Client: My target is protein N-terminal glutamine amidohydrolase from Laurasiatheria. How does my 74-residue minibinder sit on it?

Target: MEGDAPVAAAAHYQPASPPRDACVYNSCYCEENIWKLCEYIKNHDQYPLEECYAVFISNERKMIPIWKQQARPGDGPVIWDYHVVLLHVSSGGQSFIYDLDTVLPFPCPFDTYVEDAFKSDEDIHPQFRRKFRVIRADSYLKNFASDRSHMKDSSGNWREPPPSYPCIETGDSKMNLNDFISMDPEVGWGAVYSLPEFVHRFSSQNY

Starting design: MSKKKIKKAKKKLRKKLKLLRKGIEPDFNINVVLPPDIDEEILELLIEVFELAREKGFVGHQFKPIEINEEEDD

Co-folded model of the target and the binder:
């Protein structure tokens, strides 16, 4: 009986976020949803911001499958051009994914999210395999900017209703979203990982 | 996937490509399973549909799933 998995590790974890239904959320603005979550964590001071990362998920073709998404009830994936989640690597060695578009728990234990939402790359055609840009949350807050121009069609109409708060900008930029979406390691901030590298680096550990 | 379902999926994807080439937005409700051994032409058609739809401005940065219905025909 001593071989039981320590269920309590996930159960004792306190979320870094507000309750899910209280998070800032705008459908199809996942990069801003996660930016606002990083802002909350910085201002709430429950965990060091250095434990948190924004994770941009994409590939060269901008066709990445992610399962367990609210946009698609059932067993099939959503194919995003990119998606953004928050990763919390807690000092206790547990890692959690915060995905505001998942039907999985919020937050979700890292290993559960990888298994259920990403699946193994061995089971996915190479054209759809994902890359992961992992950016320290403080760097994301400091550098990210979007004028939301990517969300307007050729007629100037919004593809999806924009957030009610003003556009996120920095002293250096009003729009650099593509530098975060790109999986070219020579562009943008943070580091780019394959799925196996991402799992190897950030999987929950017992230190 | 059965040969009949593969043929039906290819036909649906070709119809969507025809609409896209005319500048007409198709229904993007096409379901596909993405295994490494996916039928080569289904893969090529699916990629072409996504790329052309993006080029034409019909889809943005977060697409709805495209699936090929694996339910019983008729």
């Amino acid at each position: 009986m001593e071989g039981d998995a320590p269920v309590a590790a996930a159960a004792h974890y306190q979320p870094a976020s507000p309750p899910r239904d209280a998070c800032v959320y705008n459908s199809c603005y996942c990069e801003e949803n996660i930016w606002k979550l990083c802002e909350y964590i910085k201002n709430h001071d429950q965990y060091p911001l250095e434990e948190c990362y924004a994770v941009f998920i994409s590939n060269e073709r901008k066709m990445i499958p992610i399962w367990k998404q609210q946009a698609r009830p059932g067993d099939g994936p959503v194919i995003w051009d990119y998606h953004v989640v928050l990763l919390h690597v807690s000092s206790g060695g547990q890692s959690f994914i915060y995905d505001l578009d998942t039907v999985l728990p919020f937050p979700c234990p890292f290993d559960t999210y990888v298994e259920d939402a990403f699946k193994s790359d061995e089971d996915i055609h190479p054209q759809f395999r994902r890359k992961f840009r992992v950016i320290r949350a403080d760097s994301y807050l400091k550098n990210f900017a979007s004028d939301r121009s990517h969300m307007k069609d050729s007629s100037g109409n919004w593809r999806e209703p924009p957030p009610s708060y003003p556009c996120i900008e920095t002293g250096d930029s009003k729009m650099n979203l593509n530098d975060f979406i790109s999986m070219d390691p020579e562009v943008g901030w943070g580091a780019v990982y394959s799925l196996p590298e991402f799992v190897h680096r950030f999987s929950s550990q017992n230190y | 996937m059965s040969k009949k379902k593969i043929k039906k999926a290819k036909k649906k994807l070709r119809k969507k490509l025809k609409l896209l080439r005319k500048g007409i937005e198709p229904d993007f409700n096409i379901n596909v399973v993405l295994p490494p051994d996916i039928d080569e032409e289904i893969l090529e058609l699916l990629i072409e549909v996504f790329e052309l739809a993006r080029e034409k401005g019909f889809v943005g940065h977060q697409f709805k799933p495209i699936e090929i219905n694996e339910e019983e025909d008729d």

Consultant: The binder's second helix and preceding loop cover target Met63, Ile79, His125 and Phe128. Another loop lies along target Asp81, and the second strand reaches target Arg72. All structures and outcomes here are computed predictions, untested by experiment.

Client: What does p.Ile47Gln do?

Consultant: It is predicted to weaken binding. In the second helix, glutamine still meets target Arg61 and Met63 but loses Gln127. A polar amide probably suits the greasy methionine less well.

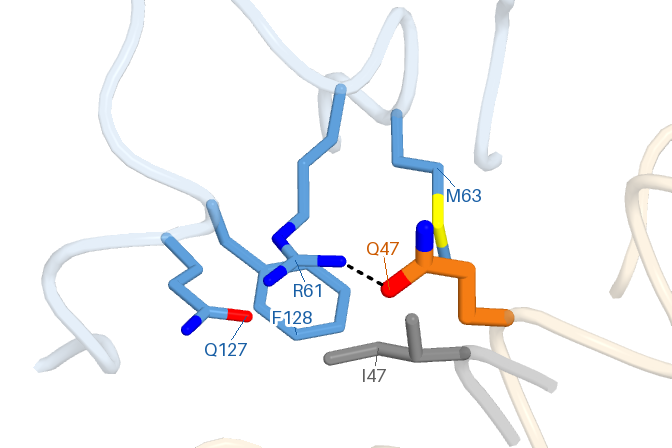
p.Ile47Gln with target Arg61, Met63, Gln127 and Phe128; old side chains are gray, new ones orange and target residues blue. These views use one predicted model apiece and draw its polar contacts as dashes; the text goes by what most predictions agree on, which may be fewer bonds.

Client: And p.Asn31Leu/p.Glu51Met?

Consultant: The modelled interface deteriorates. Binder Met51 keeps the contact with target Met63 but cannot form the salt bridge to Arg61, a plausible cost. Leu31, in the first strand, only grazes target Arg72.

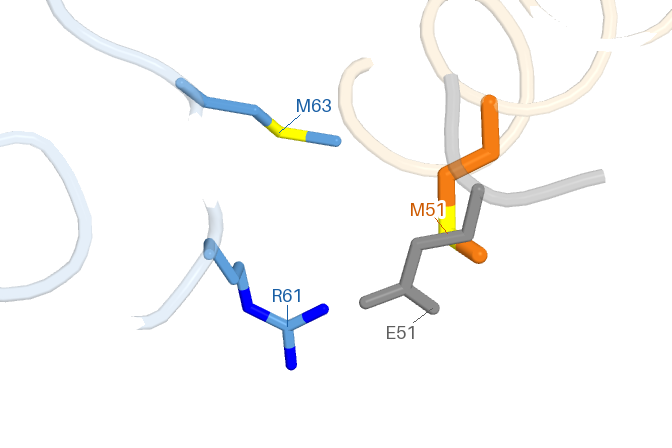
p.Glu51Met beside target Arg61 and Met63.

Client: What about p.Gln62Lys?

Consultant: Predicted binding is essentially unchanged. Either long side chain rests against target Cys28 from this loop. The starting design remains the current lead.

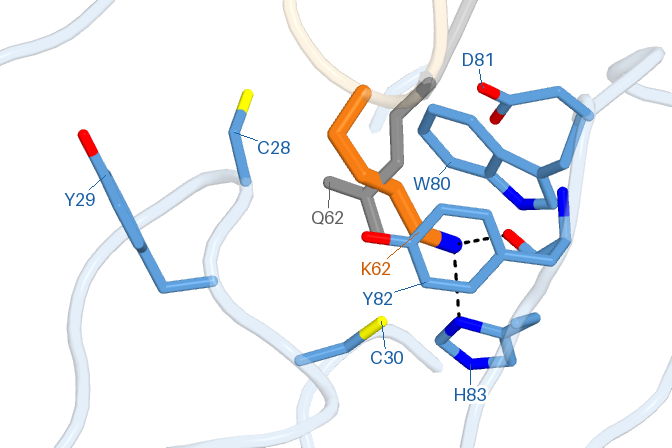
p.Gln62Lys near target Cys28, Cys30 and His83.

Client: How does p.Ile47Val/p.Glu67Asp fare?

Consultant: This variant is predicted to weaken binding. Valine loses target Gln127, while aspartate, in the second strand, gives up both packing and the salt bridge with target Arg72. It keeps the charge but seems too short.

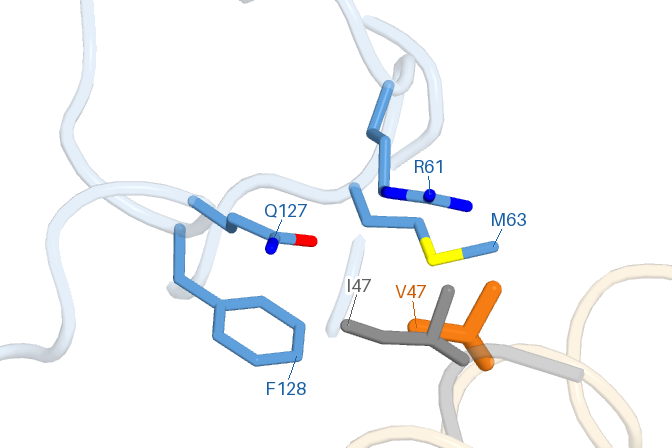
p.Ile47Val with target Arg61, Met63 and Gln127.

Client: And p.Glu67Ile?

Consultant: The modelled interface improves, making this the current lead. Isoleucine lies against target Arg72 without a salt bridge, so packing apparently matters more than charge; its branched shape also suits a strand. Binder Gln62 gains a hydrogen bond to target His83.

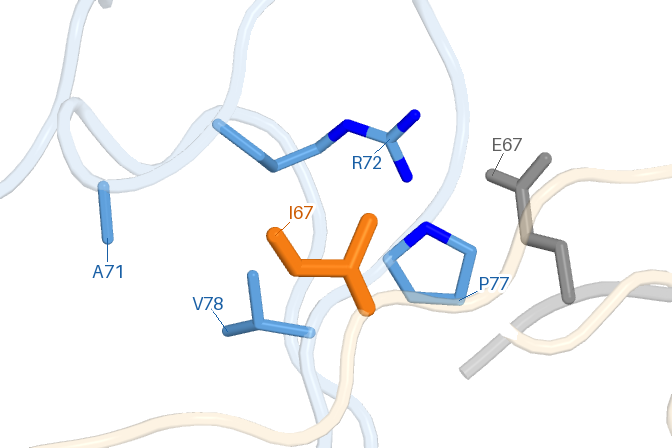
p.Glu67Ile beside target Arg72, with the old binder overlaid on the new pose.

Client: What happens with p.Leu34Phe/p.Phe50Val/p.Gln62Asp?

Consultant: Together they are predicted to weaken binding. Binder Phe34 gains target Ile79, but the smaller Val50 loses it. Asp62 keeps only target Cys28, dropping hydrogen bonds to His83 and the Tyr82 backbone. No single substitution can be blamed.

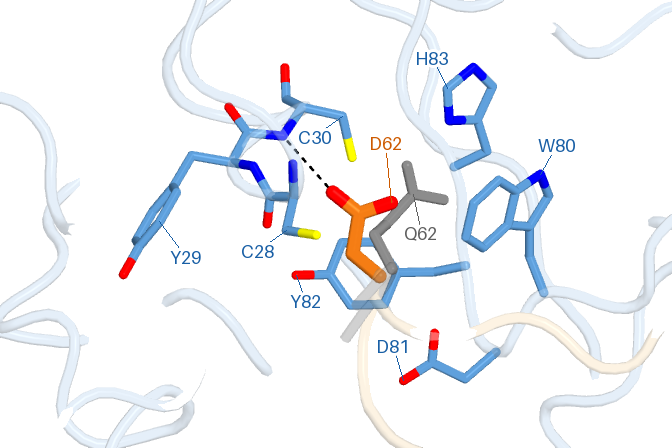
p.Gln62Asp near target Cys28, Tyr82 and His83.

Client: And p.Ile47Val alone?

Consultant: The modelled interface holds steady, and the current lead stays. Valine retains target Arg61 and Met63, so the Gln127 contact looks dispensable. That points to polarity as glutamine's problem here, and to Asp67 in the earlier pair.

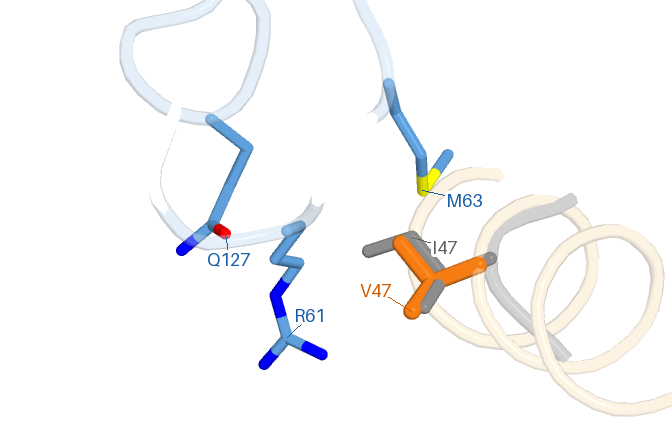
p.Ile47Val beside target Arg61, Met63 and Gln127.

Client: What about p.Leu46Lys/p.Gln62Ser?

Consultant: The modelled interface deteriorates sharply. Binder Leu46 brushed target Met63 and Phe128; lysine makes no lasting contact and may put charge beside a hydrophobic patch. Ser62 loses glutamine's hydrogen bonds and firm packing, probably for lack of reach.

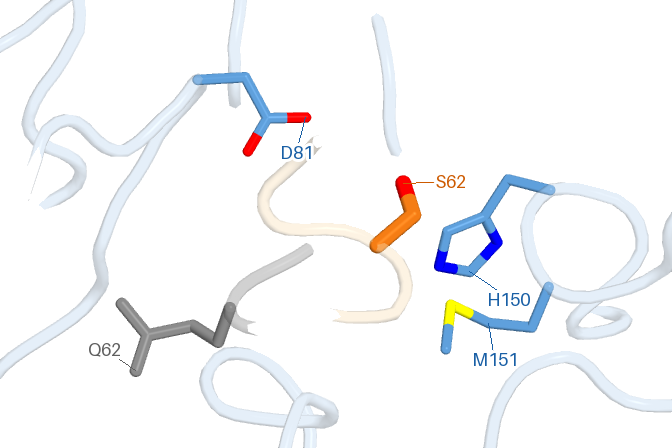
p.Gln62Ser near target Asp81, His150 and Met151, with the old binder overlaid on the new pose.

Client: How about p.Gly57Met/p.Gly60Lys/p.Ile68Val?

Consultant: These are predicted to weaken binding greatly. Both former glycines now lean on target Arg159, but binder residue 57 loses its backbone hydrogen bond there; the loop may need glycine's flexibility. Val68 keeps packing on target Pro77 but loses Ile79 and its backbone bonds to Arg72 and Pro77.

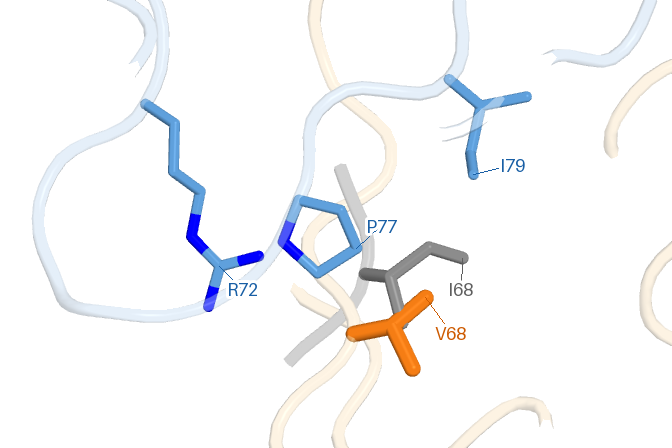
p.Ile68Val with target Arg72, Pro77 and Ile79.

Client: And p.Ile38Leu/p.Lys56Asn?

Consultant: The pair is predicted to strengthen binding and joins the current lead. Neither site explains it: Leu38, in a loop, only skims target His125 and Phe128, and helix residue 56 has no stable contact either way. Binder Phe50 and Gln62 do gain contacts with target Asp81, suggesting an indirect effect.

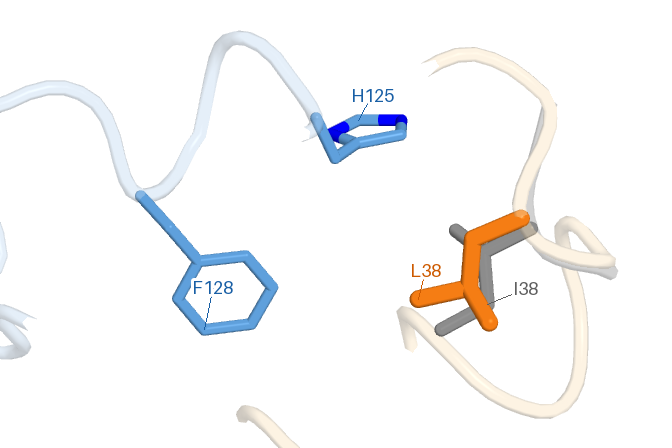
p.Ile38Leu near target His125 and Phe128.

Client: What does p.Leu34Tyr do?

Consultant: The modelled interface deteriorates severely. Tyrosine keeps target Phe128 but loses Pro65 and the backbone hydrogen bond with His125. Its bulk and hydroxyl probably fit this hydrophobic spot poorly, displacing the loop.

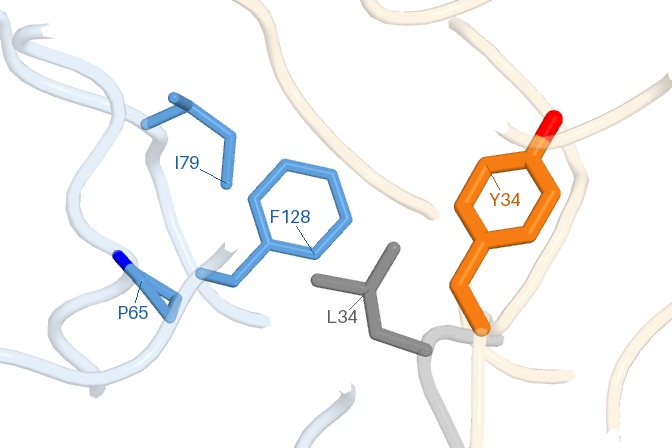
p.Leu34Tyr with target Pro65, Ile79 and Phe128.

Client: And p.His61Asp/p.Phe63Ala?

Consultant: This combination is predicted to weaken binding. Binder Asp61 keeps its backbone bond to target Asp81, but brings like charges together and loses Tyr82 and His150. Alanine hardly reaches target Arg159 and Glu160, where the phenyl ring rested.

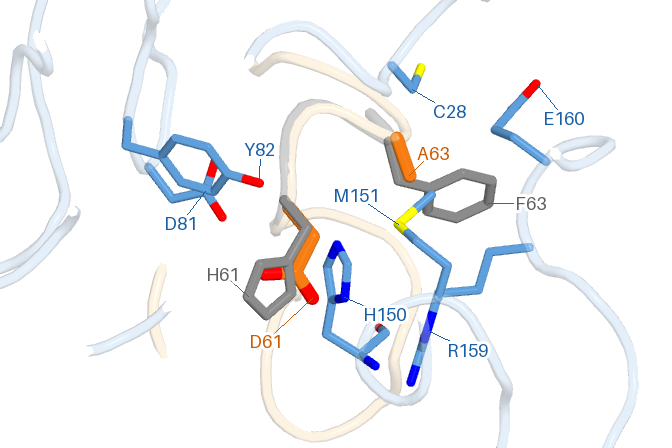
p.His61Asp/p.Phe63Ala near target Asp81, Tyr82, Arg159 and Glu160.

Client: What about p.Glu40Gln/p.Leu43Asn/p.Glu70Met?

Consultant: Here the modelled interface deteriorates. Binder Leu43 covered target His125, Gln127 and Phe128; polar asparagine keeps only His125, the likeliest cause. Residue 40 still lacks a stable contact, and residue 70 stays on target Pro77.

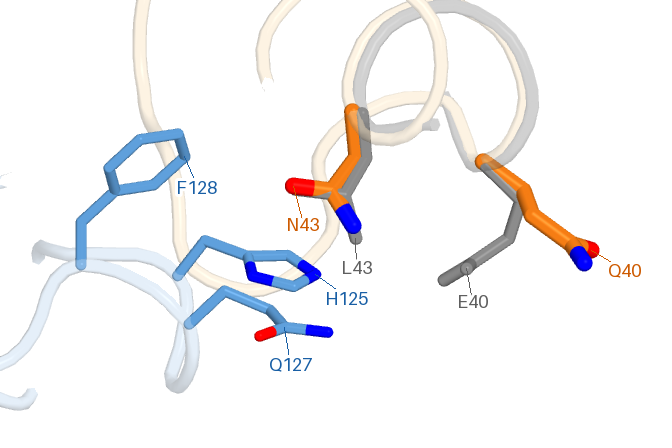
p.Leu43Asn and p.Glu40Gln with target His125, Gln127 and Phe128.

Client: How does p.Leu19Glu/p.Pro35Glu/p.Phe63Lys fare?

Consultant: It is predicted to strengthen binding and becomes the current lead. Binder residue 19, in the first helix, stays clear of the target, and loop residue 35 remains peripheral. Lys63 gives up packing on target Arg159 and only brushes Cys28 and Glu160, though its charge may suit the latter. Binder His61 trades target His150 for Cys30, Trp80 and a hydrogen bond to the Tyr82 backbone.

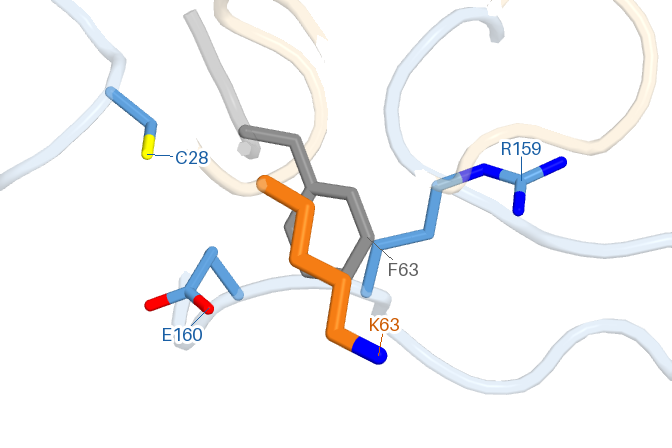
p.Phe63Lys near target Cys28, Arg159 and Glu160.

Client: And p.Arg54Gln/p.Ile66Ala?

Consultant: The modelled interface deteriorates. Binder Arg54 hydrogen-bonded to the backbone of target Arg61 and Lys62; the shorter glutamine reaches only Lys62. Ala66 still pairs with the backbone of target Ile79, though alanine generally favors strands less.

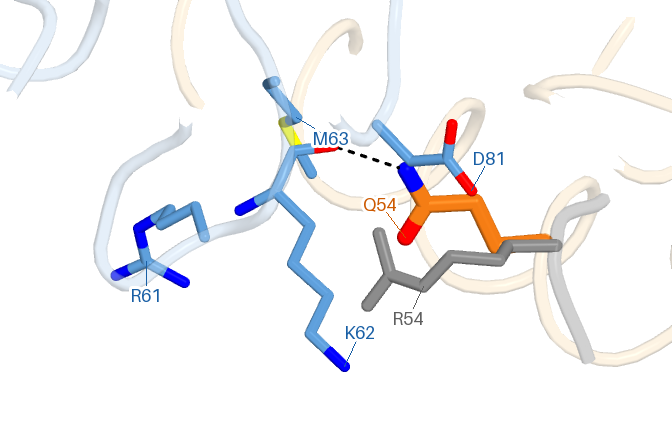
p.Arg54Gln with target Arg61 and Lys62.

Client: What about the reversion p.Glu35Pro/p.Lys63Phe?

Consultant: It is predicted to weaken binding. Pro35 stays peripheral and Phe63 packs against target Cys28, Arg159 and Glu160, but binder His61 loses its newly gained contacts. Positioning that histidine may outweigh the ring's packing. With Glu19 retained, the earlier gain seems to involve position 35, 63 or both.

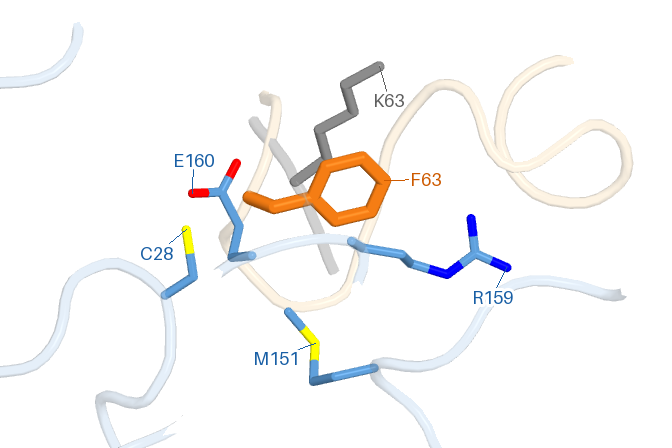
p.Lys63Phe near target Cys28, Arg159 and Glu160.

Client: And p.Ile68Val/p.Glu70Leu?

Consultant: The modelled interface deteriorates markedly. Binder Val68 keeps isoleucine's contacts, while loop residue 70 shifts from target Pro77 to Asp75 and Gly76. That hardly explains so large a drop. Both Val68 variants fare poorly, but neither isolates it.

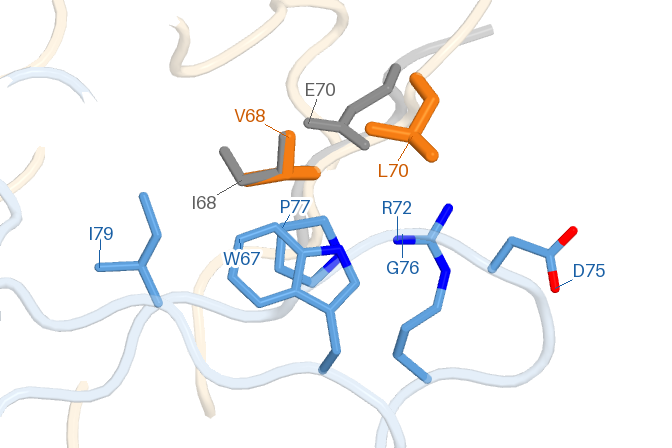
p.Ile68Val/p.Glu70Leu with target Arg72, Asp75, Gly76, Pro77 and Ile79.

Client: Which design comes out best?

Consultant: The one carrying p.Leu19Glu/p.Pro35Glu/p.Ile38Leu/p.Lys56Asn/p.Phe63Lys/p.Glu67Ile. It is predicted to bind far better than the start, with a confidently modelled interface.

Final design: MSKKKIKKAKKKLRKKLKELRKGIEPDFNINVVLEPDLDEEILELLIEVFELARENGFVGHQKKPIIINEEEDD

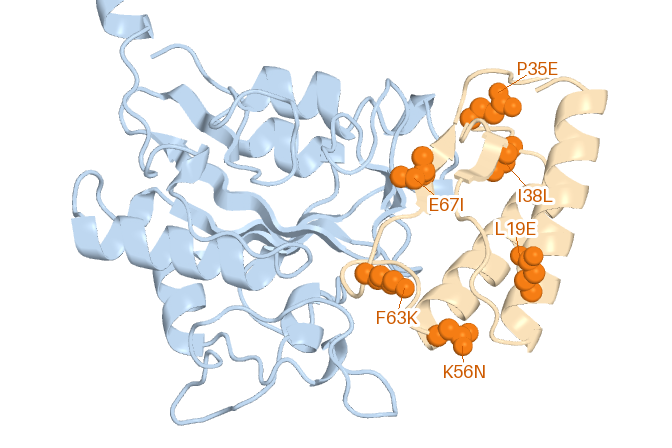
The final complex, with the target pale blue, the binder pale orange and side chains differing from the start as orange spheres.

Client: So what does this target want?

Consultant: The predictions favor hydrophobic binder residues over target Met63, Pro65, Ile79 and Phe128: leucine at 34 and 43, isoleucine or valine at 47, and probably Leu46 and Phe50. Alongside, binder Glu51 pairs with target Arg61, and Arg54 reaches the neighbouring backbone.

They also favor binder His61 nestled among target Cys30, Trp80 and Tyr82, a long side chain at 62, and Lys63 together with Glu35. In the binder's second strand, positions 66 and 68 pair with the target backbone and 67 packs on target Arg72; isoleucine suits all three.

The clearest things to avoid in the binder are tyrosine at 34 and glutamine at 47. Combined substitutions also argue, less firmly, against polar residues at 43 or 46, aspartate at 61 or 67, short side chains at 62, valine at 68, and replacing Gly57 and Gly60.